Researcher: Which surface of the target, a UTRA domain-containing protein from Gammaproteobacteria, does this 72-residue minibinder cover?

Target: MLRTRVGAPAKAAAALGLAEGDEVIKLRRLRLLNGSPVSLETTYIPPRFLPEPAELEHSLYALWQSRGIVPEDKHFLLKAVSCSDEVAELLNVPCGAPLLHIIQTSRNAQGEALEFSDILCRSDVYEFEVNG

Starting binder: HEDEDVLIIRVDADAENLTEKEIANFLQSLVDKYLEELKEKGKKRLIIFVKLNGEDYIVTANLKGGIWDIYI

Co-folded model of the target and the binder:
Amino acid sequence: MLRTRVGAPAKAAAALGLAEGDEVIKLRRLRLLNGSPVSLETTYIPPRFLPEPAELEHSLYALWQSRGIVPEDKHFLLKAVSCSDEVAELLNVPCGAPLLHIIQTSRNAQGEALEFSDILCRSDVYEFEVNG
Amino acid sequence: HEDEDVLIIRVDADAENLTEKEIANFLQSLVDKYLEELKEKGKKRLIIFVKLNGEDYIVTANLKGGIWDIYI
């Protein structure tokens, strides 16, 4: 999992209530099950909610729980997309393969945006279940 | 409280002009290398702190229900 400081891209800035180019922490990771890639996640977090790299021995949500940061309001946008060449190499799928695209925003009880996550999942191994 | 079940490795490396795929391949090779040691020691969790060209990477492998769940 890569952790780096970047200028917020337009979509992340809008979701986080920031200006484009404002400093955020970018987390990027590839998930594998028994060595097989299943998903690629890119998450943008305001720096005040994720101050130091050495603190990521556990999941982001476990770290937030330990600090009393509670994601209470979660919004999901779900799309089907065709896999780009770059992502195809990382996920070990053909270019143009159908992917499940999940865009997630989380807010605390005060309405502050905690994260903007862009998740690309192999549609042949990943299911997203929603109950009404 | 589960330190005896975790193997922690720290790696510093310098390599120029790596693509994201080449970085992923390098990180996966570290998992493959240390996963054998993890299995020999009977441990269930691997954490690798990698500094590559001054950037920080955190690599994890956890045994869950007979499946290795890996993040690189």

Modeller: Mainly two exposed strand edges. Binder strand 3 pairs with the backbone of target M1 and R3, and strand 4 runs along target L30 to N34. The binder's first helix reaches target R28, E89 and L90. All structures and binding effects here, however plausible, are computed rather than measured. Each variant is compared with the template, the best design so far.

Researcher: Binder D69 forms a salt bridge with target R31 and touches L33, while binder Y71 lies against target R29 and R31, hydrogen bonding to the latter. Would D69E/Y71H likely compromise the binder's hold?

Modeller: Yes, the predicted hold loosens. E69 keeps the salt bridge, but H71 loses the hydrogen bond and the contact with target R29. The smaller ring probably cannot span both arginines, a loss that new strand 3 contacts apparently do not offset.

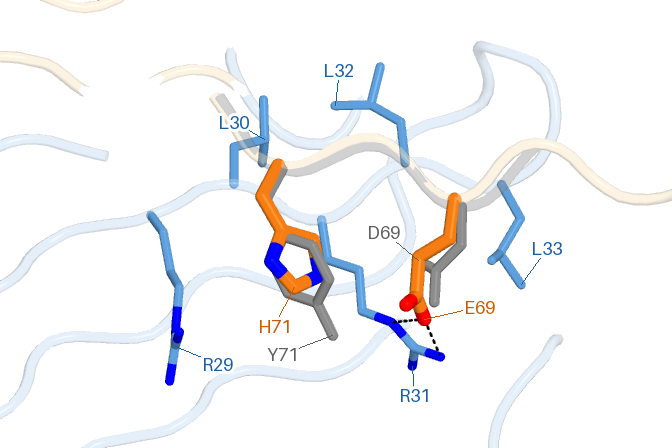
Y71H and D69E are shown by target R29 to L33, with old side chains gray, new ones orange and target residues blue. Here and below, any dashes link polar atoms that lie close in one sampled model; the discussion ignores those that don't recur across predictions.

Researcher: Binder E20 forms a salt bridge with target R28 and touches L90, though near the like-charged E86. Binder E55 touches target L2, and binder I70 pairs with and rests against target L32. Does E20I/E55W/I70L improve binding?

Modeller: No, predicted binding is far worse, with no reliable placement of the binder. Isoleucine cannot form the salt bridge, which may matter, but the three substitutions cannot be separated.

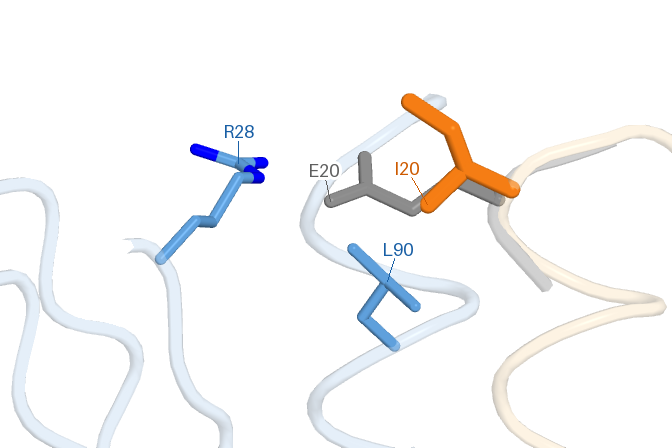
E20I is shown with target R28 and L90.

Researcher: Binder D56 pairs through its backbone with target R3, and binder Y71 spans target R29 and R31. How does D56N/Y71A bind compared with the template?

Modeller: Far more weakly, by prediction, and its position becomes uncertain. Asparagine can still pair through its backbone, so removing the tyrosine ring is the likelier cause.

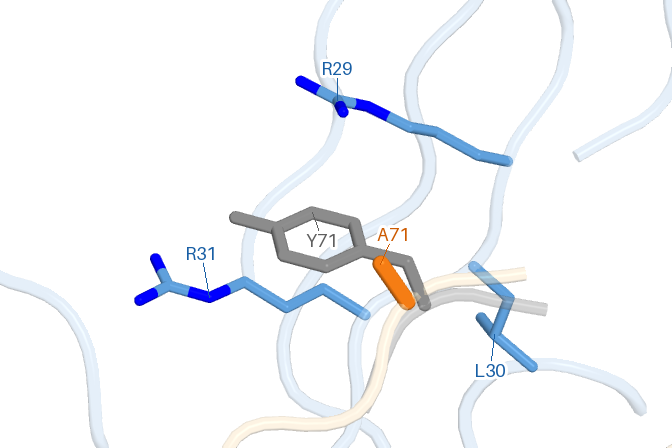
Y71A is shown with target R29, L30 and R31.

Researcher: Binder G65 sits in a loop without lasting target contact, and binder I70 lies along target L32. How would G65S/I70Q change the interaction?

Modeller: It is predicted to strengthen it, and this variant becomes the template. Q70 keeps the backbone pairing and packing with target L32, S65 stays off the interface, and binder Q28 loses a hydrogen bond to the backbone of target G35. These contacts do not explain the gain.

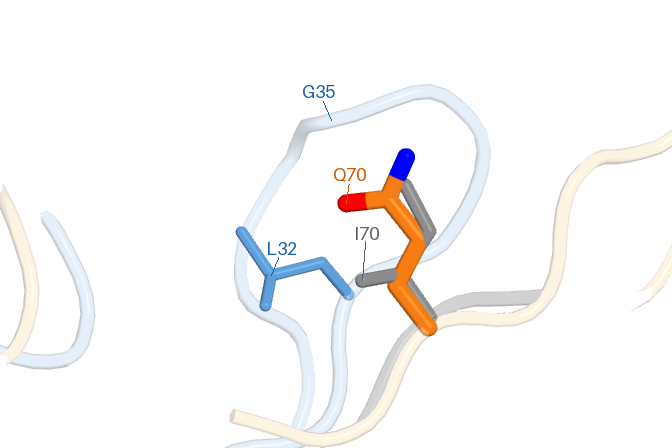
I70Q is shown with target L32 and G35.

Researcher: Binder E20 still engages target R28, binder Q28 now just grazes target L32, and binder I67 rests on target L33. Is binding impaired by E20Q/Q28N/I67V?

Modeller: Yes, severely in the prediction, which gives no dependable arrangement. Each change is modest, but neutralizing the arginine's partner while shortening two other side chains may remove too much.

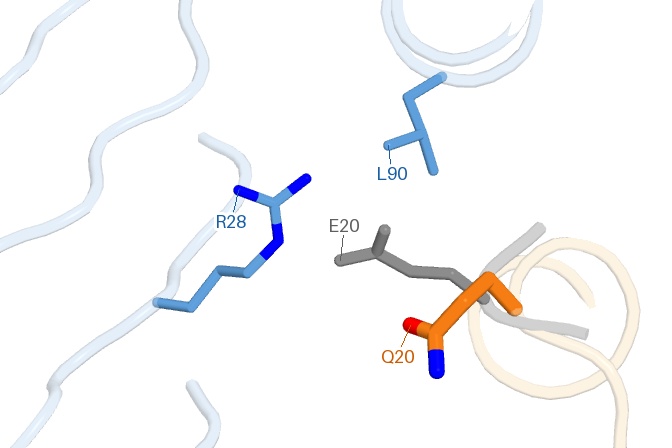
E20Q is shown with target R28 and L90.

Researcher: Binder K21 touches target E89 and hydrogen bonds to its backbone, binder R45 hydrogen bonds to target H58, and binder Q70 lies along target L32. Does K21L/R45Y/Q70E compromise binding?

Modeller: Yes, the predicted loss is large and the docking is unresolved. Leucine cannot donate the lysine's hydrogen bond, and E70 brings a charge beside a leucine. Either could contribute, as could Y45.

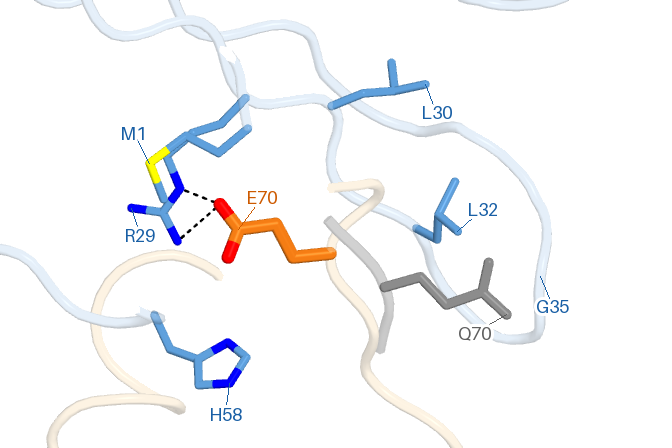
Q70E is shown with target residues including L30, L32 and G35.

Researcher: Binder Q28 brushes target L32, and binder Y57 rests against target L2. Would Q28L/Y57G likely loosen the hold?

Modeller: Yes, the modelled hold is far weaker, with no convincing fit. Glycine removes the ring covering target L2 and tends to destabilize strands, making it the stronger suspect.

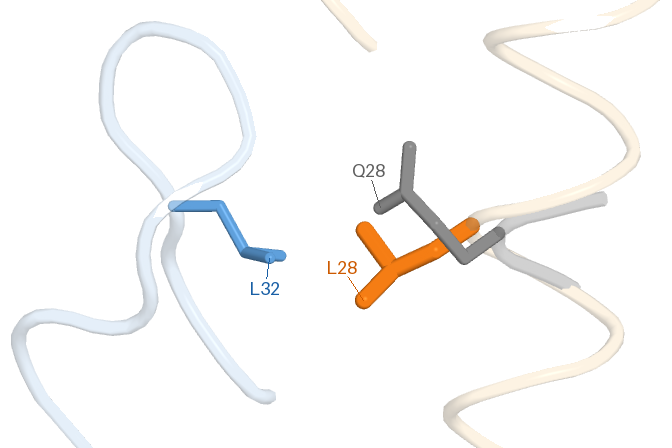
Q28L is shown with target L32.

Researcher: Binder K21 meets target E89, and binder R45 meets target H58. Does K21E/R45H make it bind better?

Modeller: No, it is expected to bind far worse, and the binder finds no clear position. E21 would put a negative charge beside target E89, so repulsion is plausible, though H45 is not tested alone.

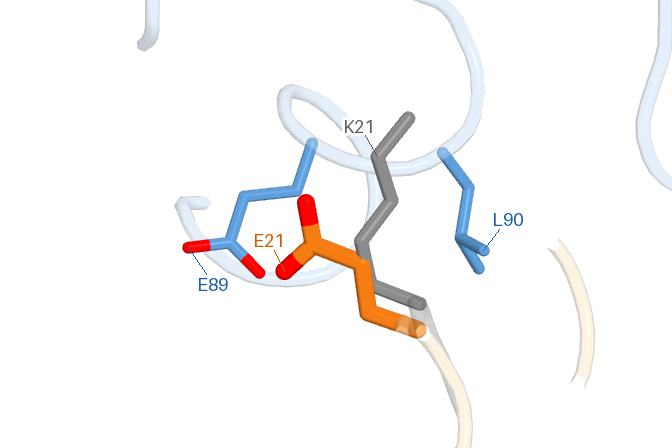
K21E is shown with target E89 and L90.

Researcher: Binder R45, Y57 and Y71 contact target H58, L2 and the R29 and R31 pair, respectively. Describe how R45M/Y57M/Y71F binds.

Modeller: Far more weakly than the template in the model, and in a shifted position. M45 has no lasting contact, M57 only skims target L2, and F71 only skims target R29 and H58. Binder I58 also loses its pairing with target M1. The tyrosines may help align the strands, and phenylalanine lacks the hydroxyl available for hydrogen bonding.

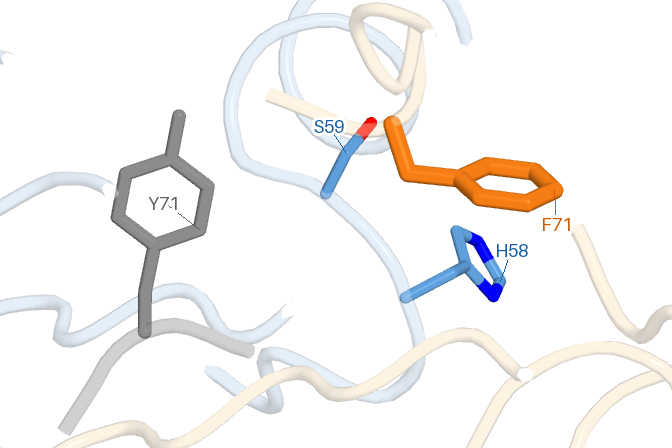
Y71F is shown with target H58 and S59, the old binder overlaid on the new pose.

Researcher: Binder F49 lightly touches the target's E55, and binder Y57 covers target L2. How would F49R/Y57V affect the interaction?

Modeller: It would weaken it greatly, by prediction, leaving no trustworthy complex. Valine suits strands but may be too small to cover target L2, and arginine could disturb the packing around strand 2.

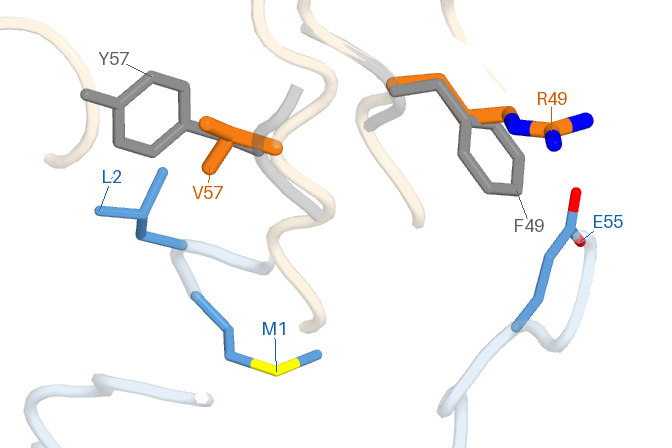
F49R and Y57V are shown with target M1, L2 and E55.

Researcher: Binder F49 grazes target E55, the binder's own E55 grazes target L2 and T4, and binder Q70 pairs with target L32. Is binding impaired by F49V/E55P/Q70R?

Modeller: Yes, predicted binding falls sharply and the placement is doubtful. Proline lacks a backbone NH and could distort strand 3, although the other substitutions may share responsibility.

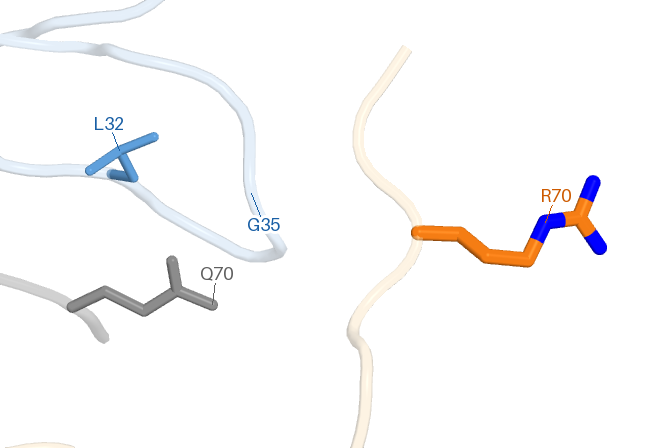
Q70R is shown with target L32 and G35.

Researcher: Binder Y71 spans target R29 and R31, while binder I72 pairs with target L30 and nestles against L30 and L32. Does Y71Q/I72F compromise binding?

Modeller: Yes, it is predicted to, and the binder slides. F72 now pairs with target R28, and binder W68 with target L32, so strand 4 has slipped by two residues. Q71 makes only glancing contacts, and the strand 3 pairing with target M1 is lost. The original side chains probably help set the register.

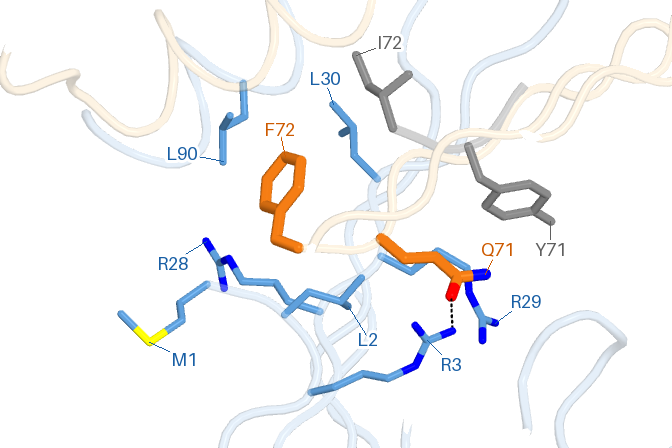
I72F and Y71Q are shown with target residues including R28, R29 and L30, the old binder overlaid on the new pose.

Researcher: Binder D56 now lightly touches target M1 to R3, binder I67 rests on target L33, and binder W68 hydrogen bonds through its backbone to target N34. Would D56F/I67W/W68Q likely compromise the hold?

Modeller: Yes, the computed hold is far poorer, with no settled orientation. Tryptophan may crowd target L33, but rearranging this much bulk could also upset the binder's fold.

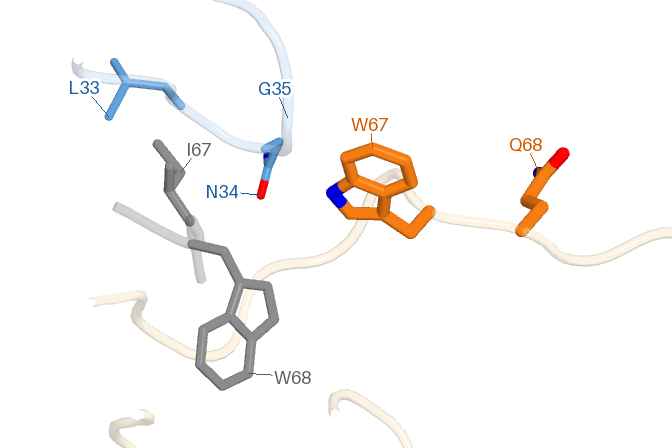
I67W and W68Q are shown with target L33, N34 and G35.

Researcher: Binder E55 grazes target L2 and T4, and binder I72 sits against target L30 and L32. Does E55A/I72M bind better?

Modeller: No, predicted binding is worse. A55 only brushes target L2. M72 keeps its backbone pairing and touches target L32, but no longer packs against L30. An unbranched side chain may fill that spot less well.

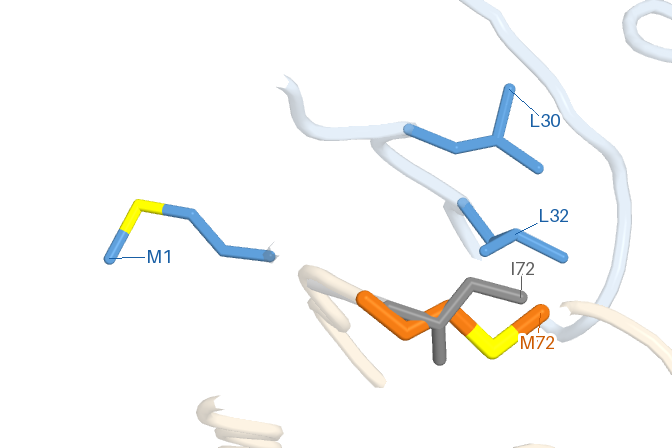
I72M is shown with target M1, L30 and L32.

Researcher: Binder I67 contacts target L33, and binder Q70 contacts target L32. How does I67L/Q70S compare with the template?

Modeller: It is modelled to bind far more weakly. L67 leans on target N34 instead of L33, and S70 retains only the backbone pairing. Both target leucines lose packing, suggesting that backbone hydrogen bonds alone are not enough.

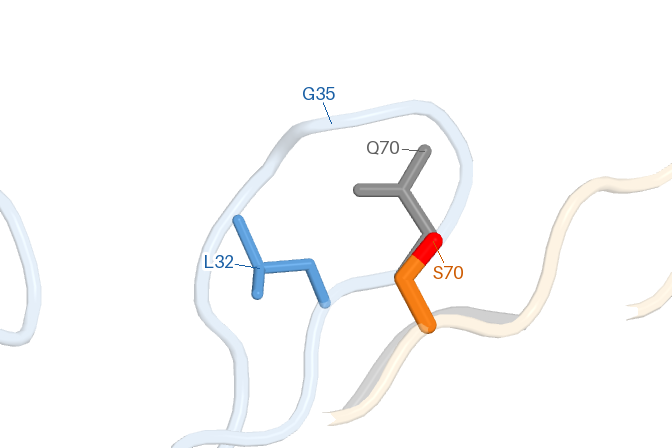
Q70S is shown with target L32 and G35.

Researcher: Binder H1 has no lasting target contact, and binder I47 presses against target E57. How would H1S/I47T change the interaction?

Modeller: The prediction is a stronger interaction, making this the new template. Neither new residue keeps contact with the target. Binder E55 gains packing against target L2 and a hydrogen bond to T4, while binder R45 loses its bond to target H58. Strand 3 may seat better, but any such effect is indirect.

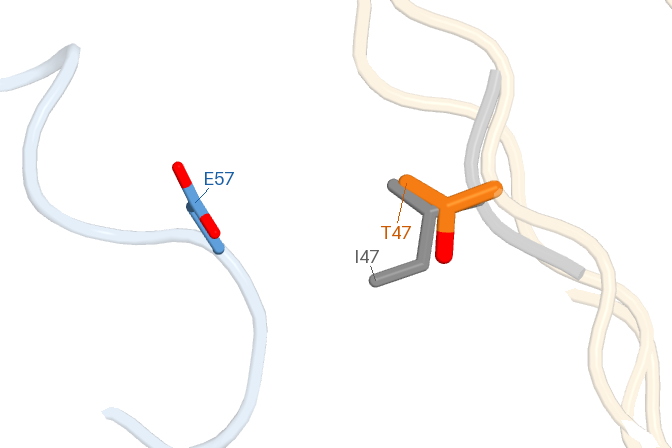
I47T is shown with target E57.

Researcher: Binder E20 engages target R28 and L90, and binder D56 pairs with target R3. Is binding impaired by E20V/D56G?

Modeller: Yes, heavily in the model, which cannot place the binder with any certainty. The salt bridge is again impossible, and glycine may make strand 3 too flexible.

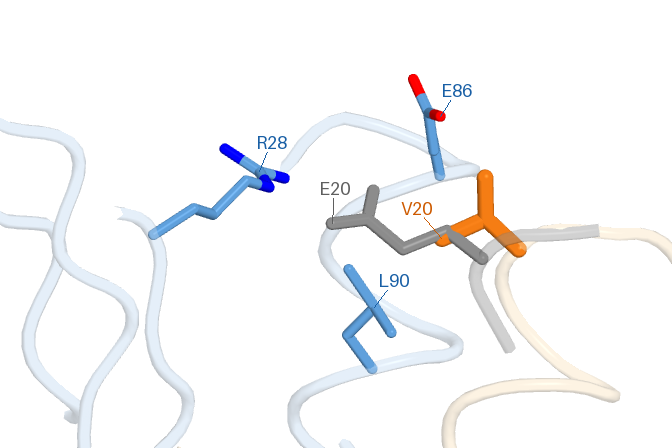
E20V is shown with target R28, E86 and L90.

Researcher: Binder D12 is off the interface. Binder I58 pairs with target M1 and touches M1, R3 and E57, while binder I72 sits against target L30 and L32. Does D12K/I58L/I72L compromise binding?

Modeller: No, it is a predicted improvement and becomes the template. K12 stays clear of the target, and L58 keeps its pairing and its contacts with target R3 and E57, though not its packing against M1. L72 touches both leucines and adds a backbone hydrogen bond with target M1. Tying the two target strands together may help, though no substitution is isolated.

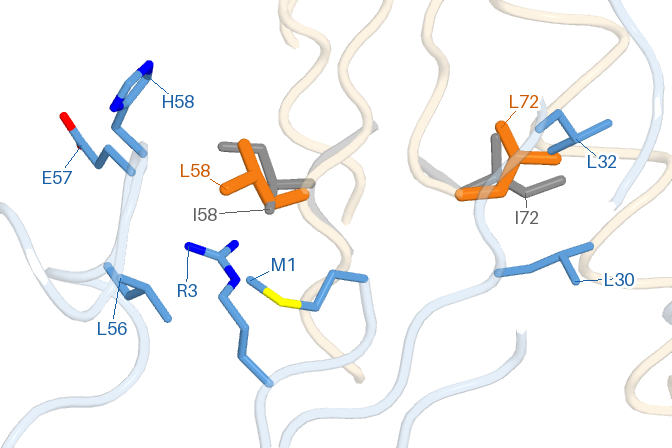
I58L and I72L are shown with target residues including M1, R3, L30, L32 and E57.

Researcher: Binder F49 now rests against target E57, and binder W68 bonds through its backbone to target N34. Would F49Y/W68I likely compromise the hold?

Modeller: Yes, the expected hold is far weaker, and no credible binding mode emerges. Isoleucine could make the same backbone bonds, so the contacts do not explain this. Packing within the binder may suffer.

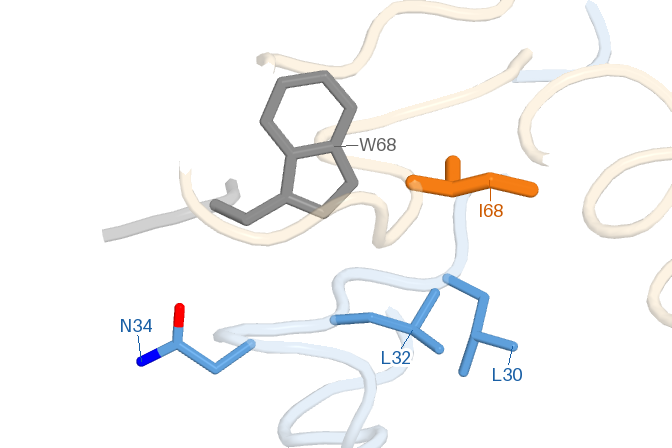
W68I is shown with target L30, L32 and N34.

Researcher: Which design comes out best overall?

Modeller: The one carrying H1S/D12K/I47T/I58L/G65S/I70Q/I72L. Its predicted binding is far better than the starting design's, and its interface is modelled with confidence.

Final binder: SEDEDVLIIRVKADAENLTEKEIANFLQSLVDKYLEELKEKGKKRLTIFVKLNGEDYLVTANLKSGIWDQYL

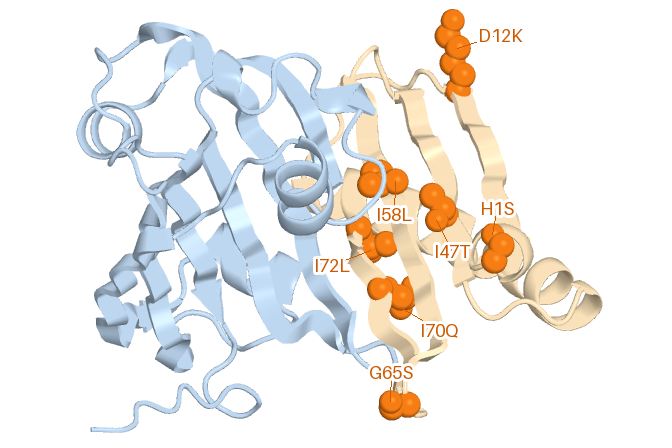
The final complex is shown with the target pale blue, the binder pale orange and side chains that differ from the start as orange spheres.

Researcher: What does this target want from a binder?

Modeller: The predictions favor two strands held in register, with binder positions 56 and 58 pairing with target R3 and M1, and 68, 70 and 72 with target N34, L32 and L30. They favor tyrosine at binder 57 over target L2 and at 71 across target R29 and R31. The target's leucines suit isoleucine at binder 67, an uncharged side chain long enough to pack at 70, such as glutamine, and a branched aliphatic one at 72, such as leucine.

Charges are best kept complementary: acids at binder 20 and 69 for target R28 and R31, and lysine at binder 21 by target E89. The predictions disfavor glycine or proline in strand 3, losing either tyrosine, and replacing binder F49 or W68. Since every variant combines substitutions, these preferences for individual positions remain inferences.